Substitutions in a minibinder against Gar1

The target is the H/ACA RNA-protein complex protein Gar1 from a Candidatus Bathyarchaeota archaeon.

Target sequence: MLRRLGRALHISRNRRLILRIDPDSEAPMLGETVFDSNLNPVGVVEDIFGPVVSPYAAIRARAGDASASIGKPLYAMRGTGKSI

Starting binder sequence: MKFYDKEYNKEYEIEDGVVYEEKDDEILGLFYVFSKDLKESSDIALFYNKKTGEFYFRPIGGKKLEVLESKEFKKKVKKAAKKLIKKYEEENK

All structures and binding effects described here are computed predictions, not laboratory measurements.

Q: Is the binder mutant Glu21→Pro/Lys23→Arg/Leu28→Lys/Asp43→Asn predicted to hold the target as well as the starting design?

A: No, far less well, and it finds no reliable pose. Originally, Glu21 forms a salt bridge with target Arg20, Glu21 and Leu28 touch target Tyr56, and Asp43 hydrogen-bonds to target Ser12. Proline may disrupt its strand, while position 23 stays positive near target Arg20, but no single cause can be isolated.

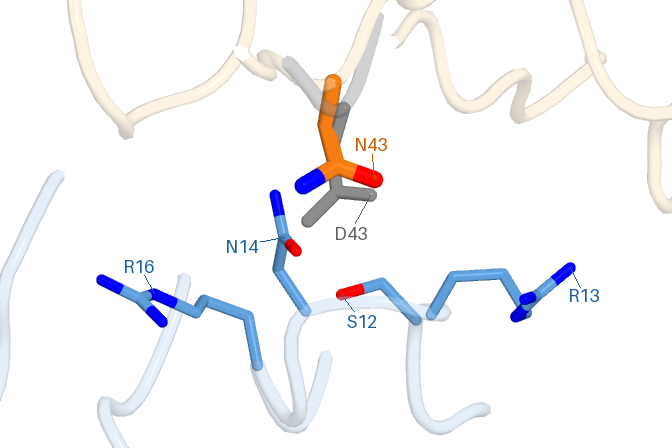
Asp43→Asn overlaid on the starting pose near target Ser12 and Asn14, with the old side chain gray, the new one orange and target residues blue. The close-ups each come from a single predicted structure, whose polar contacts are dashed; the description keeps to bonds found in a majority of the models.

Q: How would Glu15→His/Glu26→Lys/Leu30→Pro/Gly61→His change engagement with the target?

A: Predicted engagement weakens greatly, leaving the placement uncertain. Histidine is a poor substitute in Glu15's salt bridge with target Arg13, and proline may distort the strand where Leu30 meets target Ser12. Gly61's backbone hydrogen bond to target Asp47 could also suffer.

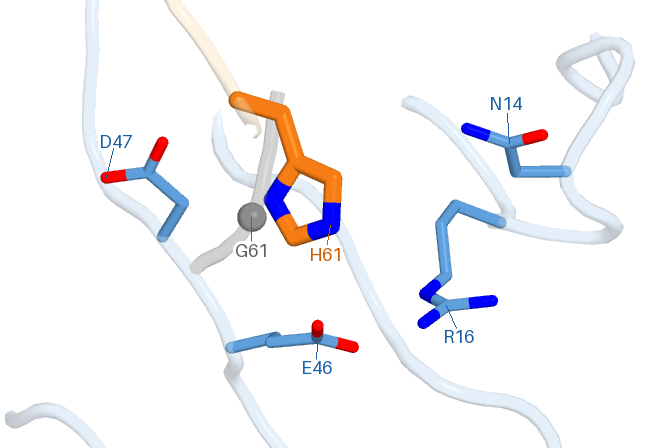
Gly61→His near target Glu46 and Asp47.

Q: Should Ile60→Asn go into an affinity-maturation round?

A: No, it is predicted to undermine binding severely, and no dependable pose emerges. Ile60 rests against target Phe49 from a binder loop. That aromatic ring probably needs a hydrophobic partner, which polar asparagine cannot supply.

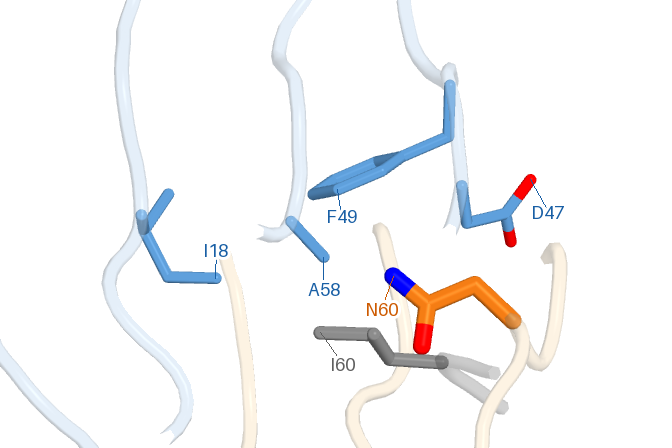
Ile60→Asn near target Asp47 and Phe49.

Q: Does Lys23→Arg/Tyr32→Phe/Asp43→Glu/Pro59→Glu make a weaker binder?

A: Yes, a much weaker one in the prediction, with no settled pose. Tyr32, which lies against target Arg13 and Asn14, loses its hydroxyl. Glutamate may be too long for Asp43's hydrogen bond to target Ser12, and Glu59 puts negative charge near target Asp47. Any of these could contribute.

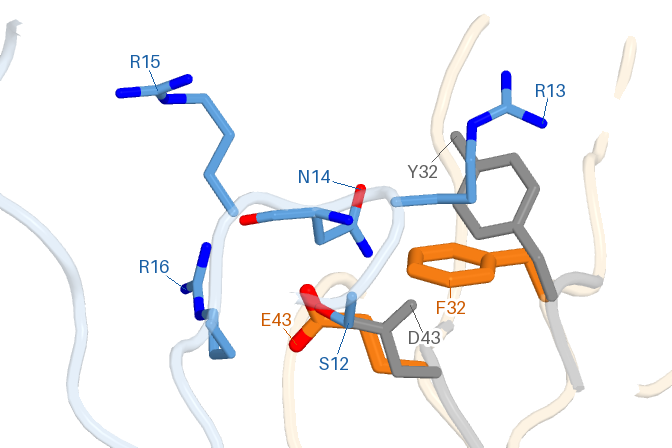
Tyr32→Phe/Asp43→Glu overlaid on the starting pose near target Ser12, Arg13 and Asn14.

Q: Is Lys23→Thr/Ala45→Gly/Arg58→Tyr/Ile60→Lys expected to hold on as well as the starting design?

A: No, it holds far less well and cannot be placed reliably. Ala45, Arg58 and Ile60 all touch target Phe49, and Arg58 also pairs with target Asp47. Disturbing this cluster probably outweighs any relief from removing Lys23's charge beside target Arg20.

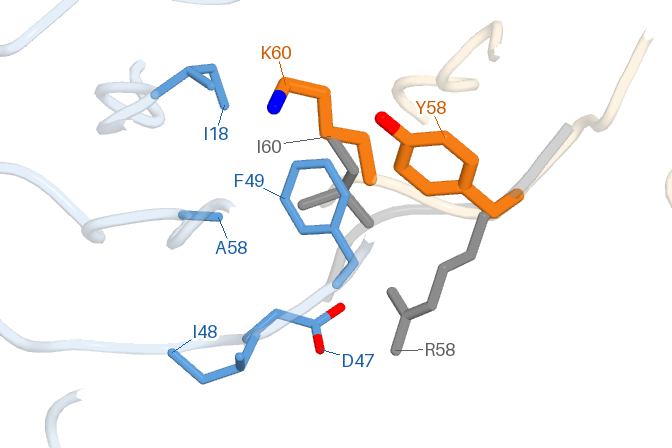
Arg58→Tyr/Ile60→Lys overlaid on the starting pose near target Asp47 and Phe49.

Q: What does Gly62→Arg do to engagement?

A: It strengthens predicted engagement, and this mutant becomes the current lead. Gly62 has no stable target contact, whereas arginine reaches from the loop to form a salt bridge with target Asp47. That pairing likely explains the gain, although binder Tyr20 loses touch with target Leu9.

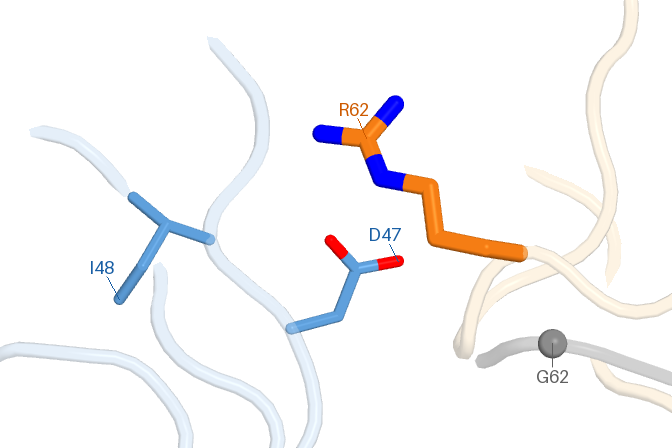
Gly62→Arg near target Asp47 and Ile48.

Q: Is Asp43→Arg/Phe47→Leu/Arg58→Phe worth adding to the current lead?

A: No, predicted binding falls sharply and the pose becomes uncertain. In the lead, Asp43 hydrogen-bonds to target Ser12 and the backbone of target Asn14, while Phe47 touches target Gly50. Arg58 pairs with target Asp47 and hydrogen-bonds to the backbone of target Ile48. Bulky, positive Arg43 and nonpolar Phe58 seem ill suited to these polar roles.

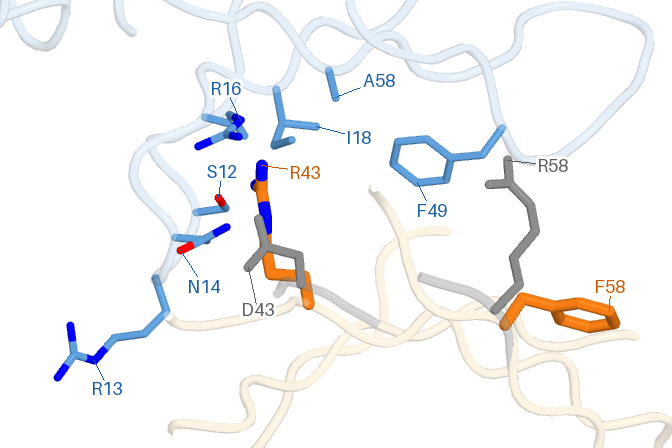
Asp43→Arg/Arg58→Phe overlaid on the lead's pose near target Ser12, Asn14 and Phe49.

Q: Does Glu21→Leu weaken the binder?

A: Yes, predicted binding is much weaker. Leucine keeps the contact with target Tyr56 but cannot form the salt bridge with target Arg20, which suggests that the charge matters. Elsewhere, binder Phe47 gains contact with target Phe49, but Tyr20 loses it, and Asp43 loses its hydrogen bond to the backbone of target Asn14.

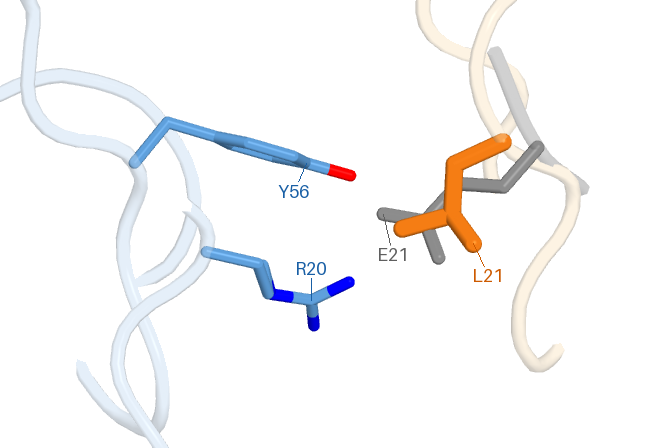
Glu21→Leu near target Arg20 and Tyr56, with the old binder overlaid on the new pose.

Q: Does Asp43→Asn/Arg58→Glu/Lys63→Phe keep the lead's predicted hold?

A: No, it holds far less well, with no trustworthy pose. Glu58 replaces the salt-bridge partner of target Asp47 with a like charge, plausibly causing repulsion. Asn43 may also weaken the hydrogen bonds to target Ser12 and Asn14. Lys63 has no lasting target contact to lose.

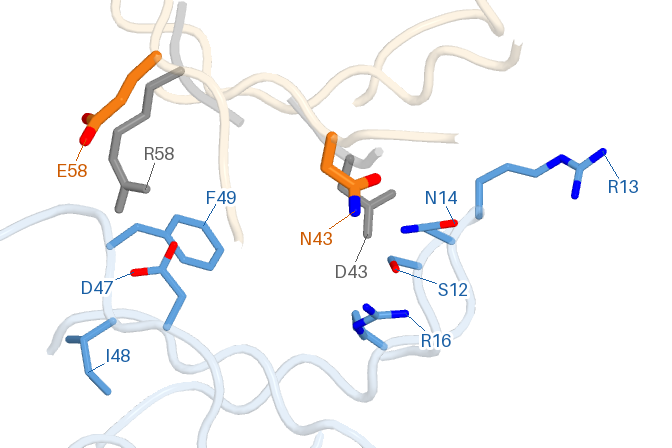
Asp43→Asn/Arg58→Glu overlaid on the lead's pose near target Ser12, Asn14 and Asp47.

Q: How would Tyr32→Gln/Ser42→Leu/Ile60→Lys affect engagement?

A: Predicted engagement drops steeply, and the binder has no clear placement. The substitutions remove the ring lying against target Arg13 and Asn14, enlarge a residue that only grazes target Asn14, and put a charge beside target Phe49. The last echoes Ile60→Asn, though its share of the loss is unknown.

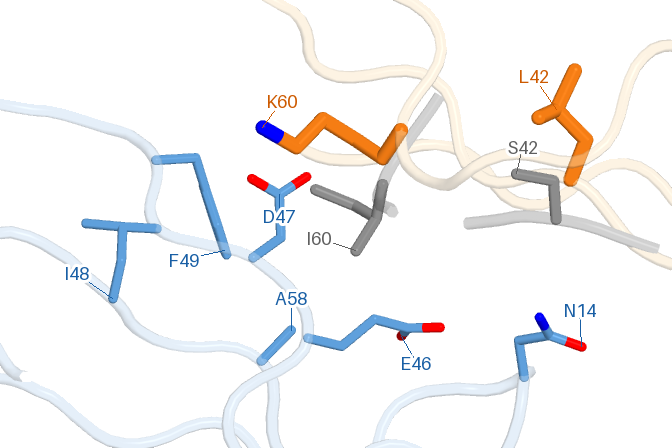
Ser42→Leu/Ile60→Lys overlaid on the lead's pose near target Asn14, Asp47 and Phe49.

Q: Should Glu15→Asp/Leu28→Pro/Arg62→Tyr be carried forward?

A: No, it is predicted to reduce binding. Asp15 preserves the salt bridge with target Arg13, but Tyr62 gives up the one with target Asp47. Pro28 still touches target Tyr56 while losing target Gly50. The pose shifts, and new contacts, including one between binder Glu13 and target Arg13, apparently fail to compensate.

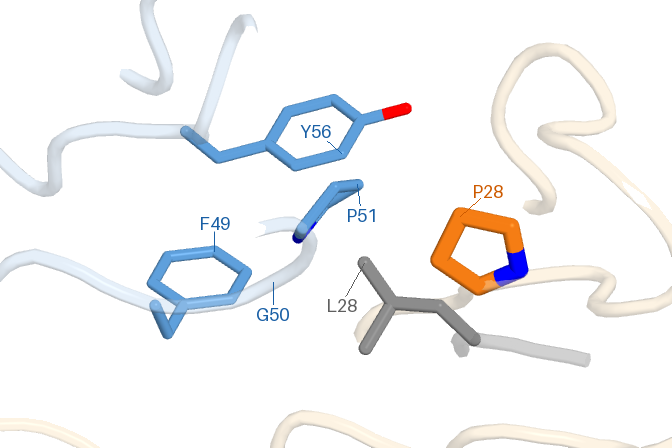
Leu28→Pro near target Gly50 and Tyr56.

Q: Is Glu15→Arg/Glu21→Asp/Asp43→Pro/Arg58→Met a weaker binder than the lead?

A: Yes, far weaker by prediction, and no convincing pose appears. Arg15 would face a like charge in target Arg13, and the shorter Asp21 may not reach target Arg20. Pro43 cannot reproduce the side-chain hydrogen bonds to target Ser12 and Asn14, nor Met58 the salt bridge with target Asp47.

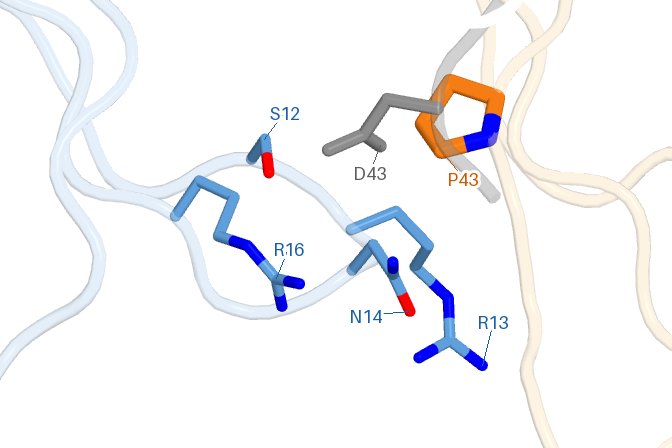
Asp43→Pro overlaid on the lead's pose near target Ser12, Arg13 and Asn14.

Q: Is Asp5→Glu/Val18→Lys/Leu28→Tyr/Leu30→Glu predicted to hold on as well as the lead?

A: Yes, and even better, so it becomes the current lead. Leu28 touches target Gly50 and Tyr56, whereas the broader Tyr28 spans target Ile18, Phe49 and Tyr56. Glu30 trades a marginal contact with target Ser12 for a hydrogen bond to target His10. Binder Tyr20 gives up its hydrogen bond to that histidine and its contacts with target Ile18 and Phe49. Positions 5 and 18 make no stable contact, so 28 and 30 are the likelier contributors, though this mutant cannot separate them.

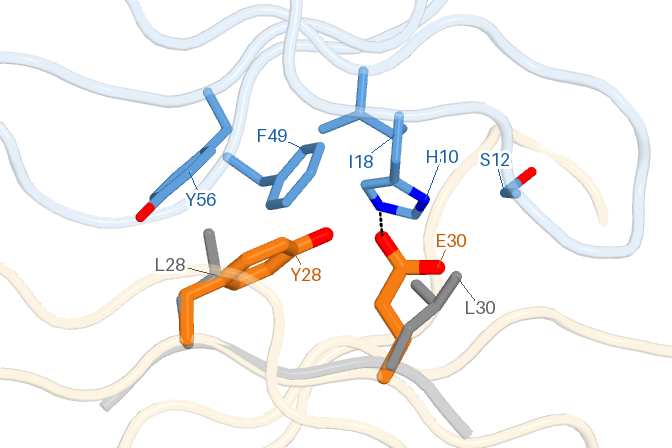
Leu28→Tyr/Leu30→Glu near target His10, Ile18, Phe49 and Tyr56, with the old binder overlaid on the new pose.

Q: How does Tyr28→Ile change engagement?

A: It greatly weakens predicted engagement. Isoleucine touches target Pro51 and Tyr56 but no longer reaches target Ile18 or Phe49. Binder Tyr20 picks up those contacts without rescuing the result. This patch appears to want a broad ring at position 28, beyond hydrophobicity alone.

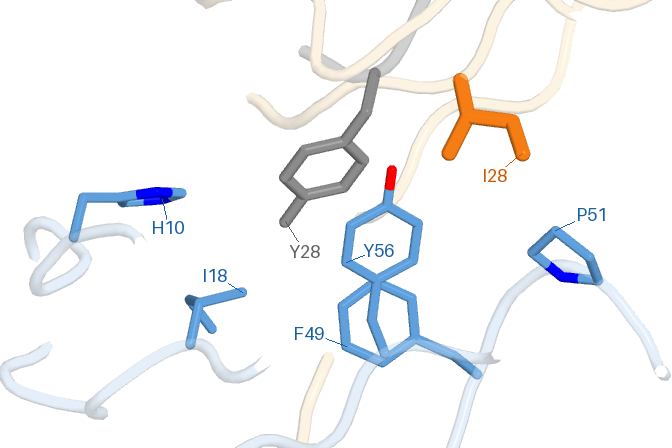
Tyr28→Ile near target Ile18, Phe49, Pro51 and Tyr56.

Q: Does Tyr28→Leu/Ser42→Ile/Ala45→Tyr/Glu69→Asn belong in affinity maturation?

A: No, the predicted loss is large. Leu28 keeps target Phe49 and Tyr56 but loses target Ile18, which Tyr45 now touches along with Phe49. Binder Phe47 and Ile60 both lose target Phe49, so the new ring may crowd them out. Position 42 still only brushes target Asn14, and position 69 has no stable contact.

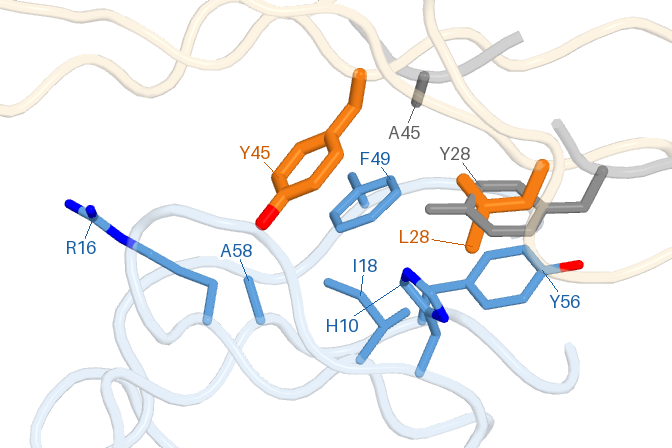
Tyr28→Leu/Ala45→Tyr near target Ile18, Phe49 and Tyr56.

Q: Does Glu30→Lys make a weaker binder?

A: Yes, it is predicted to be weaker. Lysine lies against target His10 and Ser12 but lacks glutamate's hydrogen bond to the histidine, which binder Tyr28 now bonds to instead. An acidic side chain probably suits this spot better, with target Arg13 also nearby.

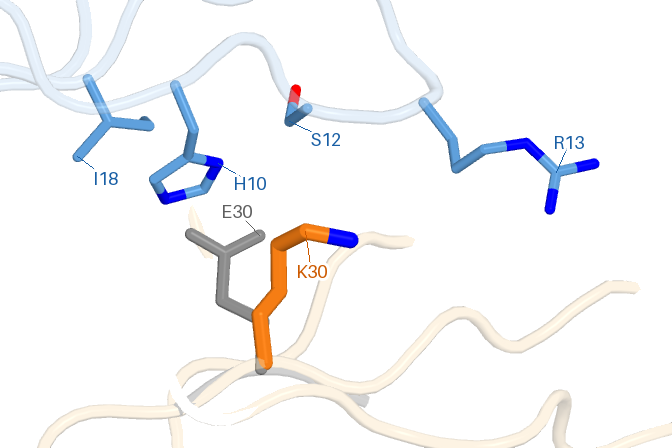
Glu30→Lys near target His10, Ser12 and Arg13.

Q: Is Glu13→Lys/Tyr20→Phe/Tyr28→Leu/Tyr32→Phe expected to match the lead's hold?

A: No, it holds less well. Phe20 keeps target His10 and adds target Leu9 and Ile18, Phe32 stays against target Arg13, and position 13 has no stable contact. Leu28, however, retains only target Tyr56. Given Tyr28→Ile, losing that ring is a plausible cause.

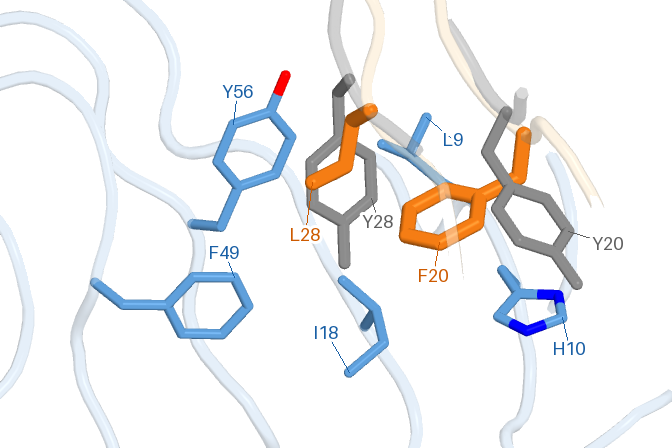
Tyr20→Phe/Tyr28→Leu near target Leu9, His10, Ile18 and Tyr56.

Q: How would Tyr20→His/Glu30→Gln/Ile60→Gly/Gly61→Lys alter engagement?

A: Predicted engagement weakens greatly, and the pose shifts. His20 hydrogen-bonds to target His10 while Gln30 does not, and Lys61 adds a backbone hydrogen bond with target Ile48. Yet Gly60 hardly reaches target Phe49, and binder Tyr28 slips off target Ile18 and Phe49. His20 and Gln30 now touch target Phe49, but these polar partners seem to be poor replacements.

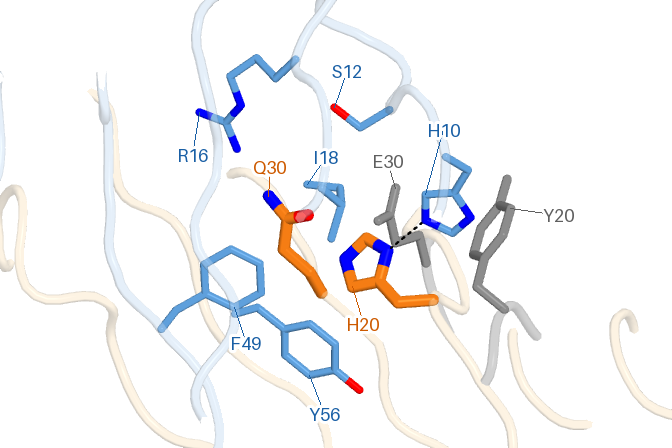
Tyr20→His/Glu30→Gln near target His10, Ile18 and Phe49.

Q: Should Tyr4→Lys/Ser42→Val/Val77→Leu go into affinity maturation?

A: Yes, it is predicted to boost binding and becomes the current lead. Positions 4 and 77 have no stable target contact, and valine, like serine, only grazes target Asn14. Binder Arg58 gains a hydrogen bond to the backbone of target Ile48, but the substituted residues' own contacts do not explain the improvement.

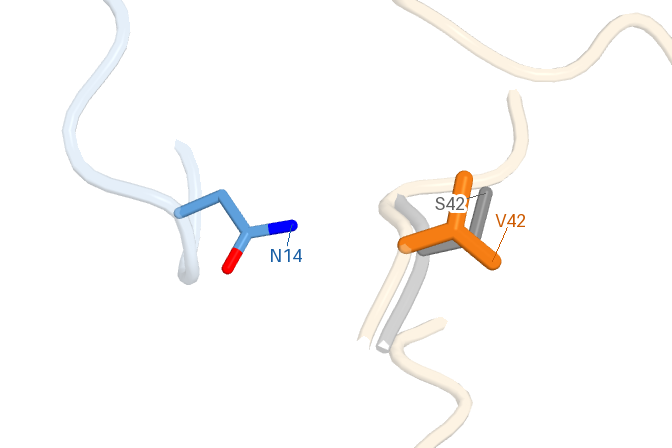
Ser42→Val near target Asn14.

The best design overall is this last lead, which carries Tyr4→Lys/Asp5→Glu/Val18→Lys/Leu28→Tyr/Leu30→Glu/Ser42→Val/Gly62→Arg/Val77→Leu. It is predicted to bind far better than the starting design, with a confidently modelled interface.

Final binder sequence: MKFKEKEYNKEYEIEDGKVYEEKDDEIYGEFYVFSKDLKESVDIALFYNKKTGEFYFRPIGRKKLEVLESKEFKKKLKKAAKKLIKKYEEENK

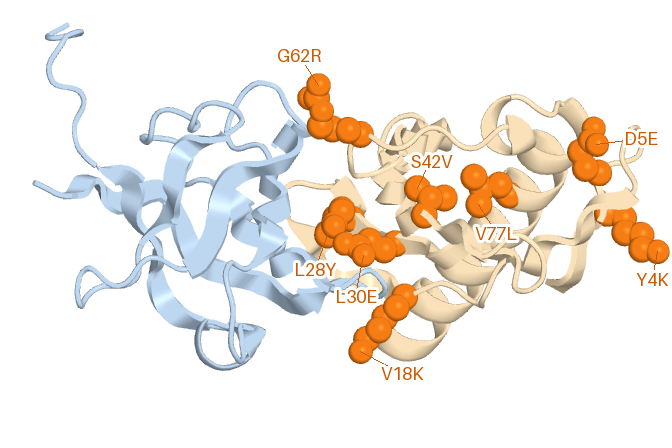
The whole final complex, with the target pale blue, the binder pale orange and side chains that differ from the start as orange spheres.

The predictions favor hydrophobic cover over target Ile18, Phe49 and Tyr56. Binder Tyr28 spans this patch, and Ala45, Phe47 and Ile60 gather around target Phe49. Single substitutions support a broad aromatic ring at 28 and a nonpolar side chain at 60.

Around the patch, they favor complementary charges and hydrogen bonds: Glu21 for target Arg20, Glu30 for target His10, Glu15 for target Arg13, Asp43 for target Ser12 and Asn14, and Arg58 for target Asp47. Positions 21 and 30 are tested alone, whereas 15, 43 and 58 change only alongside others. Arg62 also helps when introduced, although its salt bridge is not among the final modelled contacts. Binder Tyr20 and Tyr32 rest against target His10 and Arg13, respectively.

The predictions argue against shrinking Tyr28, making position 60 polar, removing the charge at 21 or reversing it at 30. Less conclusively, they also disfavor replacing Asp43 or Arg58, adding bulk at 45 and putting proline into the contacting strands.